Biochemist: The target is the alpha subunit of integration host factor, a bacterial DNA-bending protein.

Target sequence: MAKTVTRADLVEALARRANMQRTDANRLLTRMLEMMQDALVDGDTVKLSRFGNFNVRAKRQRIGRNPKTGEEVPITPRRVVTFRPSQMMRDFVEKGGRGRAKS

Starting minibinder, 76 residues: SLKDEKDAKEVAKLAKKLMKKLAEGDGDENEKKIEKLSEKILGLVDKIAAKKSKKAKQIVINALLLLVLFLVAVDQ

Predicted starting complex, target first:
Amino acid sequence: MAKTVTRADLVEALARRANMQRTDANRLLTRMLEMMQDALVDGDTVKLSRFGNFNVRAKRQRIGRNPKTGEEVPITPRRVVTFRPSQMMRDFVEKGGRGRAKS
Amino acid sequence: SLKDEKDAKEVAKLAKKLMKKLAEGDGDENEKKIEKLSEKILGLVDKIAAKKSKKAKQIVINALLLLVLFLVAVDQ
């Protein structure tokens, strides 16, 4: 059965293991996520060795159609964040799936 | 700047020390060292988060994620 690991779960683990107040652990995690977010907002790659890479890609401009008038209008291109897991991460996930389903 | 990158590398160094101390097990002296390392890391991270250096932030992101993953893995 799958469960959801939350930001709060990470904060509690940080606080317990790193011997810090929960508010300090939350601040540390928040700073990390904010720096990742800011980098992605700037279009930069966030490279996490042995874990994976977060990239920002621009979607191509598309032409939409006004359903009332039939008029073609350009749709503003979107930016999307993608995550590409490392080979090590992909191997770990595959191993866990096979181990759980039977060897 | 080079100063910011130096601070970011210090975070990475402190994170490695913290992970090493966590692997050594429990003790009153070890717990005090863990607390001091955590305080230093948090202070430097706060400082670097306020800066504009993209390279320094990338170094810190790498160091912190590895530390978080280590802490979660050991807890399991």

Where does the binder sit?

Structural biologist: Mainly through its second and third helices, it covers a hydrophobic, arginine-bordered surface on the target's helices and reaches the adjoining strands and loops. All structures and binding outcomes here are computed estimates, not measurements.

Biochemist: What does L71F do in the binder's third helix?

Structural biologist: Leu71 rests against the target's Leu14 and Arg17. By the model, the variant is less likely to bind. It has no reliable pose, but the ring may be too bulky here.

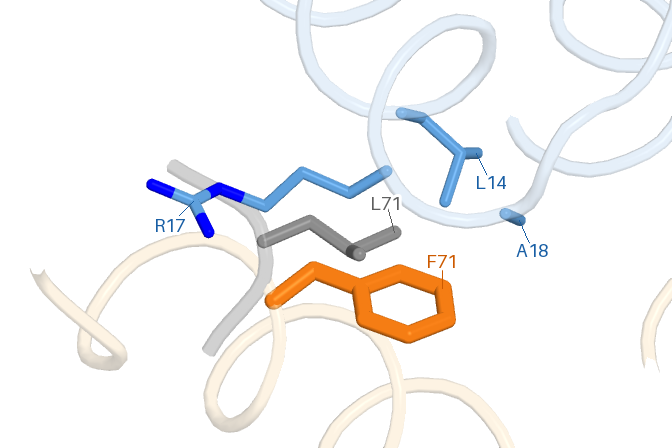
L71F near target Leu14, Arg17 and Ala18, with the old side chain gray, the new one orange and target residues blue. Each close-up shows one of several predicted models, with close polar atoms joined by dashes; the discussion ignores those that don't recur across predictions.

Biochemist: And A49L, in the second helix?

Structural biologist: Ala49 only grazes target Arg31 and Met35. Predicted binding becomes far less likely. The placement is uncertain, though leucine plausibly lacks room.

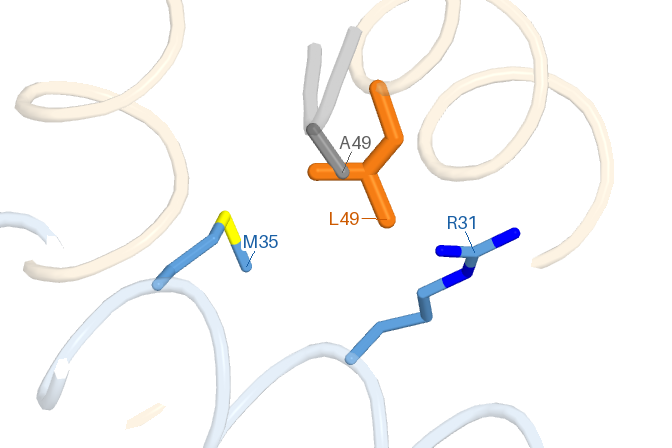
A49L beside target Arg31 and Met35.

Biochemist: What about L64R?

Structural biologist: Leu64, on the third helix, lies against target Leu28 and Met32. The model rates this variant far less likely to bind and cannot place it confidently. Burying a charge in that hydrophobic patch is probably costly.

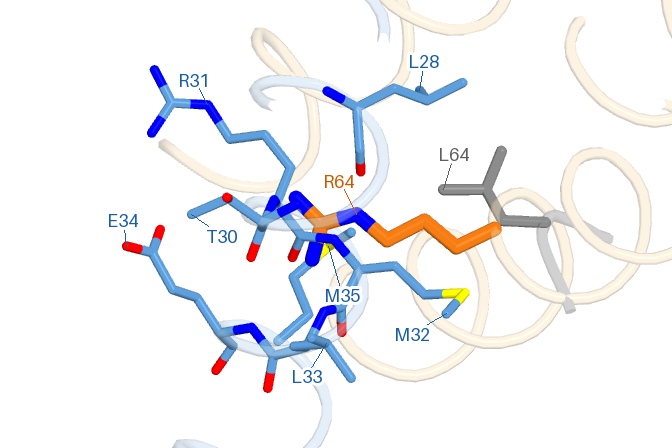
L64R overlaid on the earlier pose, near target Leu28 and Met32.

Biochemist: How does D46Q fare?

Structural biologist: Asp46, on the second helix, forms salt bridges with target Arg27 and Arg31. Binding is far less likely by the model, with no dependable pose. Neutral glutamine presumably cannot replace a charge held between two arginines.

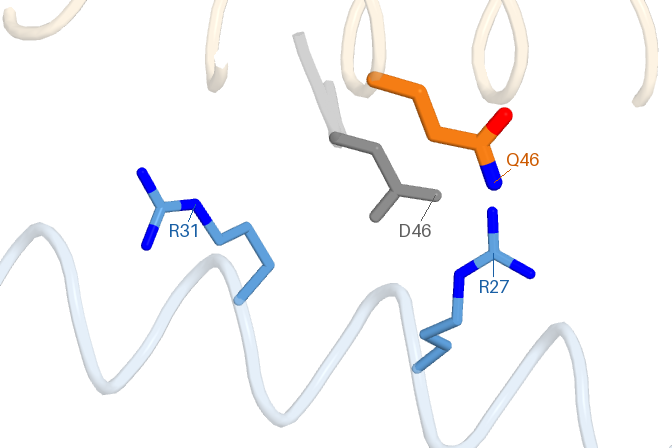
D46Q beside target Arg27 and Arg31.

Biochemist: And E31H with E35D?

Structural biologist: Both second-helix glutamates meet target Asn19, Glu31 only faintly. The pair lowers the predicted chance of binding. No clear pose explains why, and neither substitution can be blamed alone.

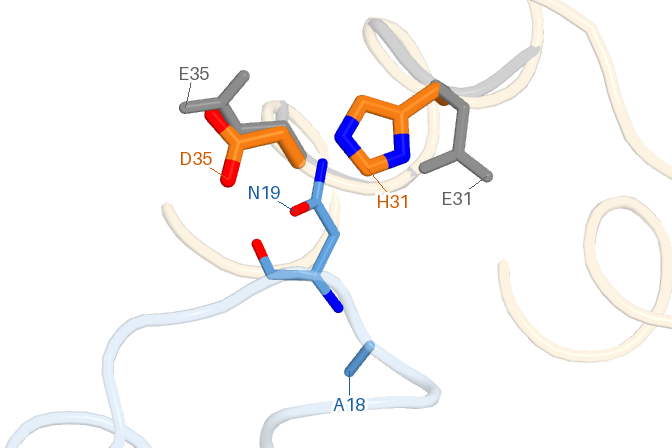
E31H and E35D overlaid on the earlier pose, near target Ala18 and Asn19.

Biochemist: What about E31M alone?

Structural biologist: From that same faint contact with target Asn19, the design becomes more likely to bind, by the model, so this is the current lead. Met31 lies against Asn19 and hydrogen-bonds to it through its own backbone, perhaps securing that loop. Binder Val74 also gains packing against target Arg17.

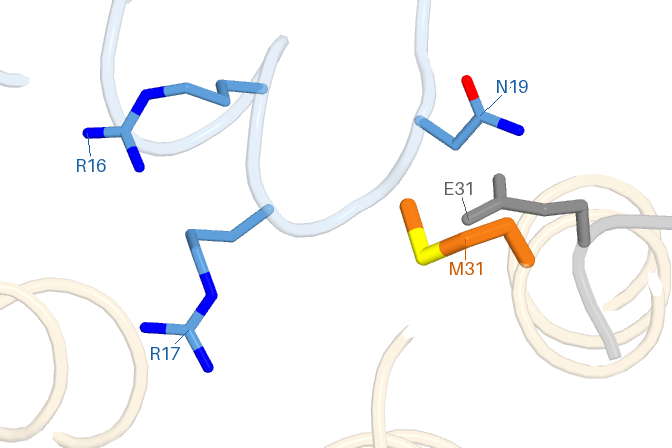
E31M near target Arg16, Arg17 and Asn19.

Biochemist: What does L65F do?

Structural biologist: Leu65, on the third helix, touches target Met32 and Leu48. The model finds binding more likely, and the substitution is kept. Phenylalanine retains both contacts and reaches target Phe51, while binder Asn62 gains a hydrogen bond to target Ser49. Closer engagement of that loop may be the reason.

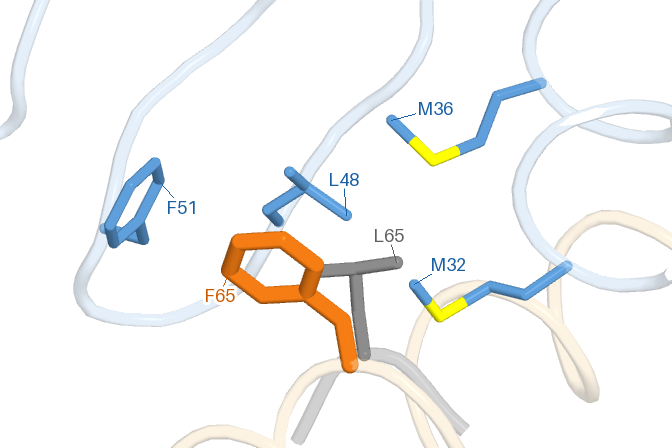
L65F among target Met32, Met36, Leu48 and Phe51.

Biochemist: And L71V?

Structural biologist: In the current lead, Leu71 touches target Leu14 and Arg17, with a backbone hydrogen bond to the latter. Valine raises the predicted likelihood of binding and is carried forward. It contacts target Ala13, Leu14 and Arg17, and binder Val68, Val74 and Asp75 gain contacts nearby. Given the phenylalanine result, a smaller side chain seems to let the helices settle together.

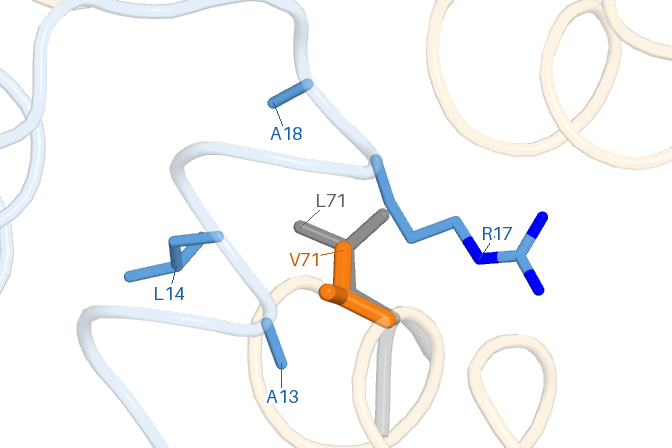
L71V near target Ala13, Leu14 and Arg17.

Biochemist: How about I41M with D46L?

Structural biologist: On the second helix, Ile41 just brushes target Leu28, while Asp46 pairs with target Arg27 and Arg31. This variant is far less likely to bind, by the model, and lacks a trustworthy pose. Lost salt bridges would fit D46Q, although Met41 may contribute.

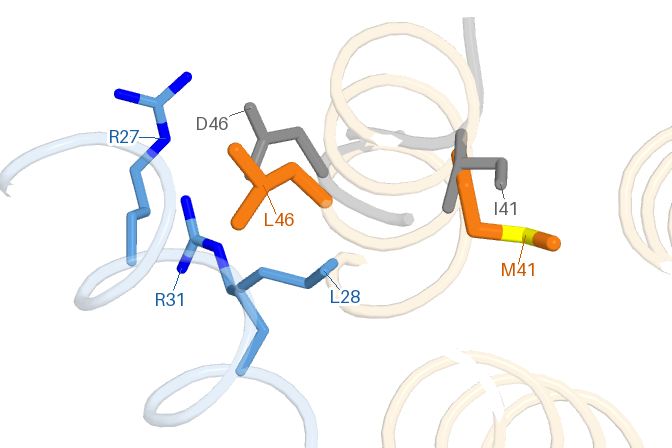
I41M and D46L overlaid on the earlier pose, near target Arg27, Leu28 and Arg31.

Biochemist: And L22I with L66H?

Structural biologist: Leu22, on the first helix, touches target Arg17; Leu66, on the third, has no consistent target partner. Together the substitutions make predicted binding more likely, and both join the current lead. Ile22 still meets Arg17, and His66 hydrogen-bonds to the backbone and side chain of target Ser49, though binder Phe65 loses target Met32. The new bonds could explain the gain, but neither substitution is tested alone.

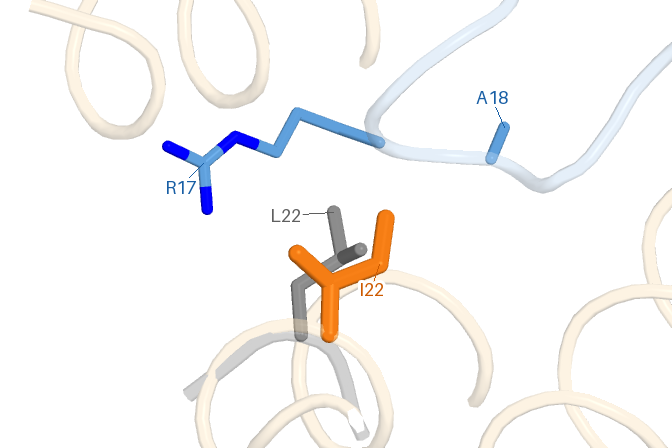
L22I beside target Arg17 and Ala18.

Biochemist: What happens with M31S?

Structural biologist: Met31 has packing and a backbone hydrogen bond with target Asn19. The modelled chance of binding is about the same, so methionine stays. Serine keeps the backbone bond and trades packing for another hydrogen bond, suggesting that engaging Asn19 matters more than bulk.

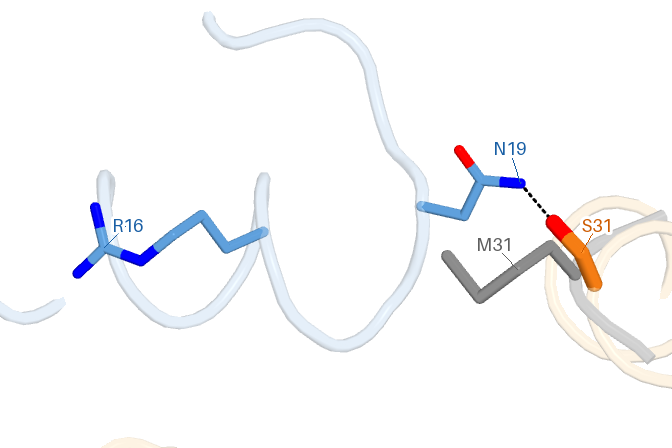
M31S near target Arg16 and Asn19.

Biochemist: And E35K?

Structural biologist: Glu35 leans on target Asn19. The model sees little difference, and the current lead stands. Lysine makes the same contact, so charge appears unimportant here.

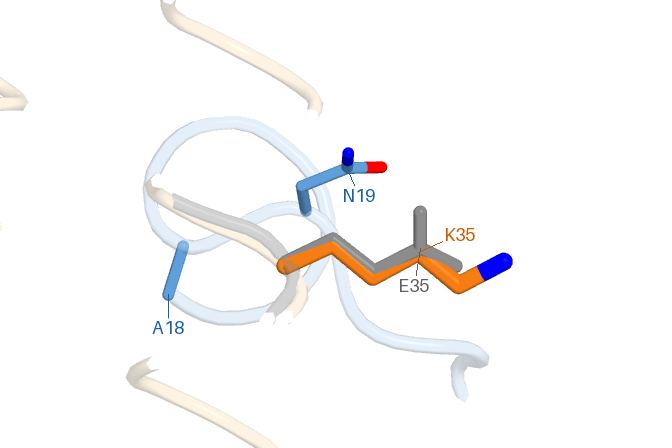
E35K beside target Ala18 and Asn19.

Biochemist: What about Q58W with L69P, both in the third helix?

Structural biologist: Gln58 touches target Lys47 and hydrogen-bonds to its backbone; Leu69 meets target Phe51. By the model, binding is far less likely. Trp58 instead contacts target Val46, Pro69 meets target Ala13 and Leu14, and binder Asn62 loses its bonds to target Ser49. Proline may distort the helix, and tryptophan may disrupt the strand contact, but their effects cannot be separated.

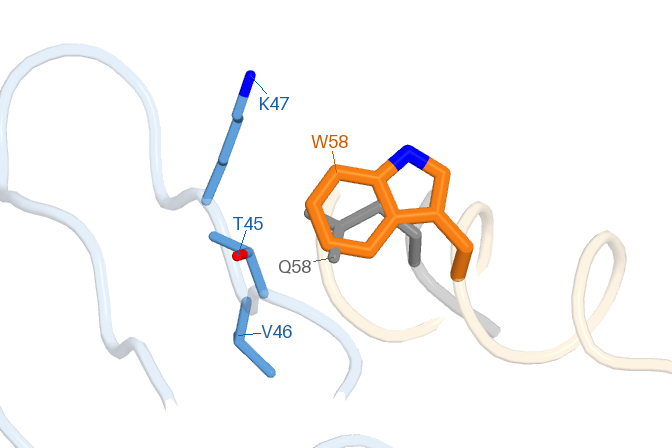
Q58W near target Thr45, Val46 and Lys47.

Biochemist: How does K54I fare?

Structural biologist: Lys54, early in the third helix, forms a salt bridge with target Asp44. Predicted binding is about as likely, so lysine remains. Isoleucine still touches Asp44, suggesting the bridge is dispensable.

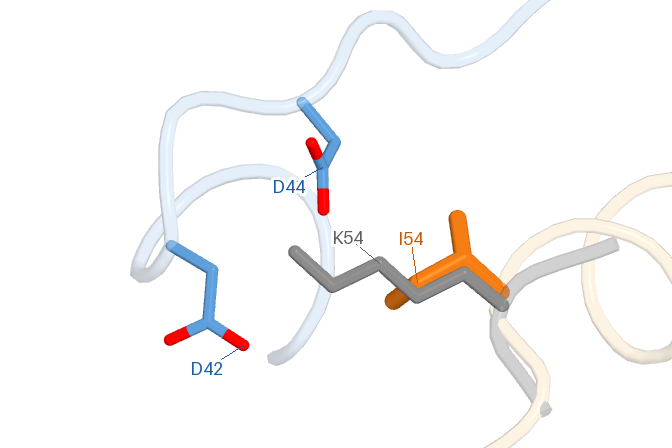
K54I beside target Asp42 and Asp44.

Biochemist: And L42F?

Structural biologist: Leu42, on the second helix, sits among target Met20, Asp24, Arg27 and Leu28. The prediction hardly moves, and leucine stays. Phenylalanine keeps all but Met20, while binder Val45 loses target Arg31. The ring seems to fit without adding anything.

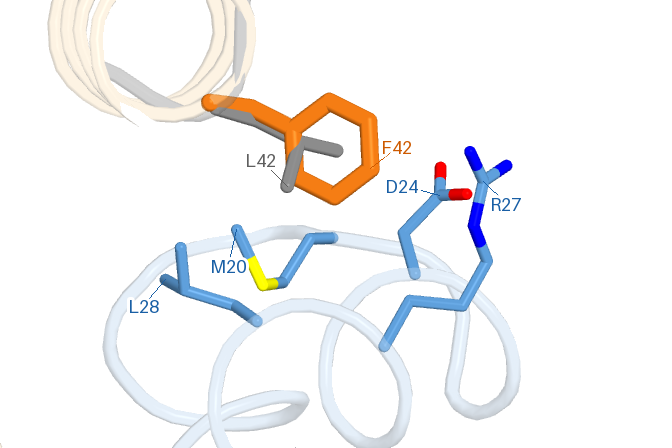
L42F among target Met20, Asp24, Arg27 and Leu28.

Biochemist: What does F65Q do?

Structural biologist: Phe65 now contacts target Leu48 and Phe51. The variant is about equally likely to bind, by the model, and is not adopted. Glutamine keeps Leu48 and bonds to the backbone of target Ser49, a bond binder His66 loses. Either side chain reaches that loop, so an aromatic ring appears optional here.

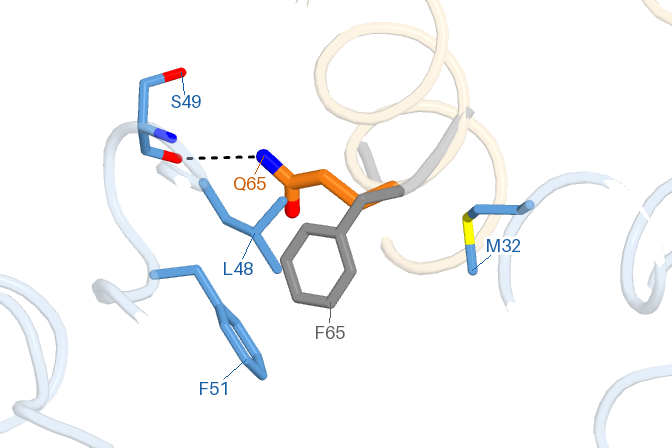
F65Q near target Leu48, Ser49 and Phe51.

Biochemist: And D75S, near the binder's C terminus?

Structural biologist: Asp75 touches target Ala13 and forms salt bridges with target Arg16 and Arg17. The computed likelihood of binding is much the same, so aspartate stays. Serine hydrogen-bonds to Arg17, which may suffice at the helix end.

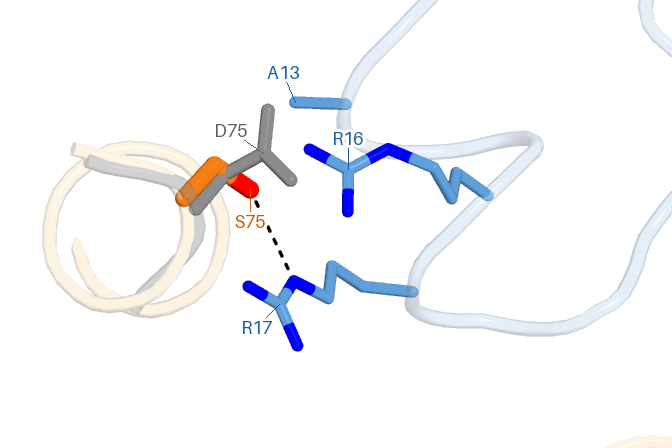
D75S near target Ala13, Arg16 and Arg17.

Biochemist: What about E35N?

Structural biologist: Glu35 again starts against target Asn19. The model rates the variant level with the current lead, which stands. Asparagine adds a hydrogen bond to the Asn19 backbone, perhaps merely replacing one with water.

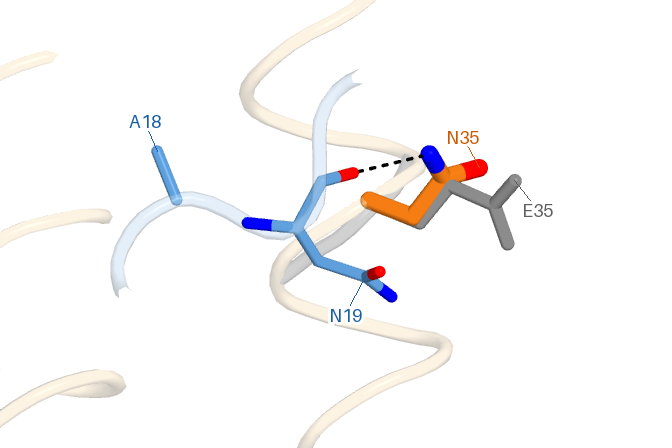
E35N beside target Ala18 and Asn19.

Biochemist: And D75E?

Structural biologist: Asp75 pairs with target Arg16 and Arg17 and touches target Ala13. Predicted binding is essentially unchanged, so the substitution is dropped. Glutamate keeps those partners, though binder Val74 loses its backbone bond to Arg17. The extra length seems tolerated.

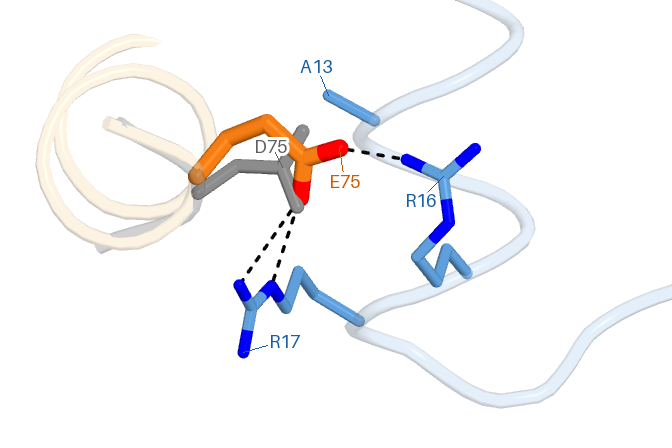
D75E near target Ala13, Arg16 and Arg17.

Biochemist: Which design comes out best?

Structural biologist: The one carrying L22I, E31M, L65F, L66H and L71V. By the model, it is far more likely to bind than the start, and its interface is confidently predicted.

Final sequence: SLKDEKDAKEVAKLAKKLMKKIAEGDGDENMKKIEKLSEKILGLVDKIAAKKSKKAKQIVINALFHLVLFVVAVDQ

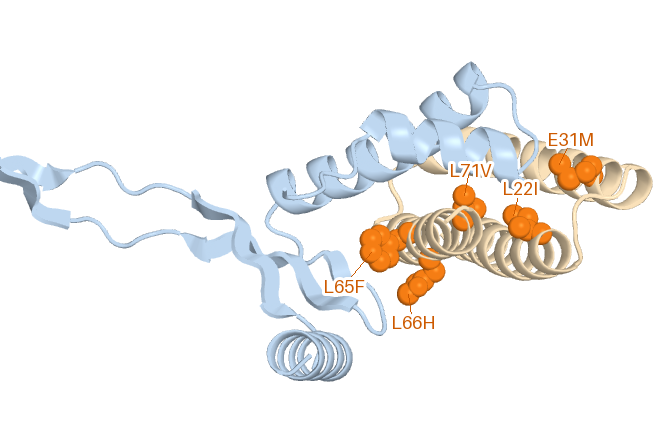
The final complex, with the target pale blue, the binder pale orange and side chains that differ from the start as orange spheres.

Biochemist: So what does this target want from a binder?

Structural biologist: The predictions favor a hydrophobic center, with binder Leu64 against target Leu28 and Met32, beside an acidic Asp46 pairing with target Arg27 and Arg31. They prefer compact side chains at binder positions 49 and 71. They also appear to reward reaching the target's loops: methionine or serine at binder position 31 for target Asn19, and phenylalanine or glutamine at 65, possibly helped by hydrogen bonds from 62 and 66, for target Ser49 or Phe51. Binder positions 35, 42, 54 and 75 tolerate the single substitutions tried. The predictions argue against arginine at 64, losing the charge at 46, added bulk at 49 or 71, and combining tryptophan at 58 with proline at 69.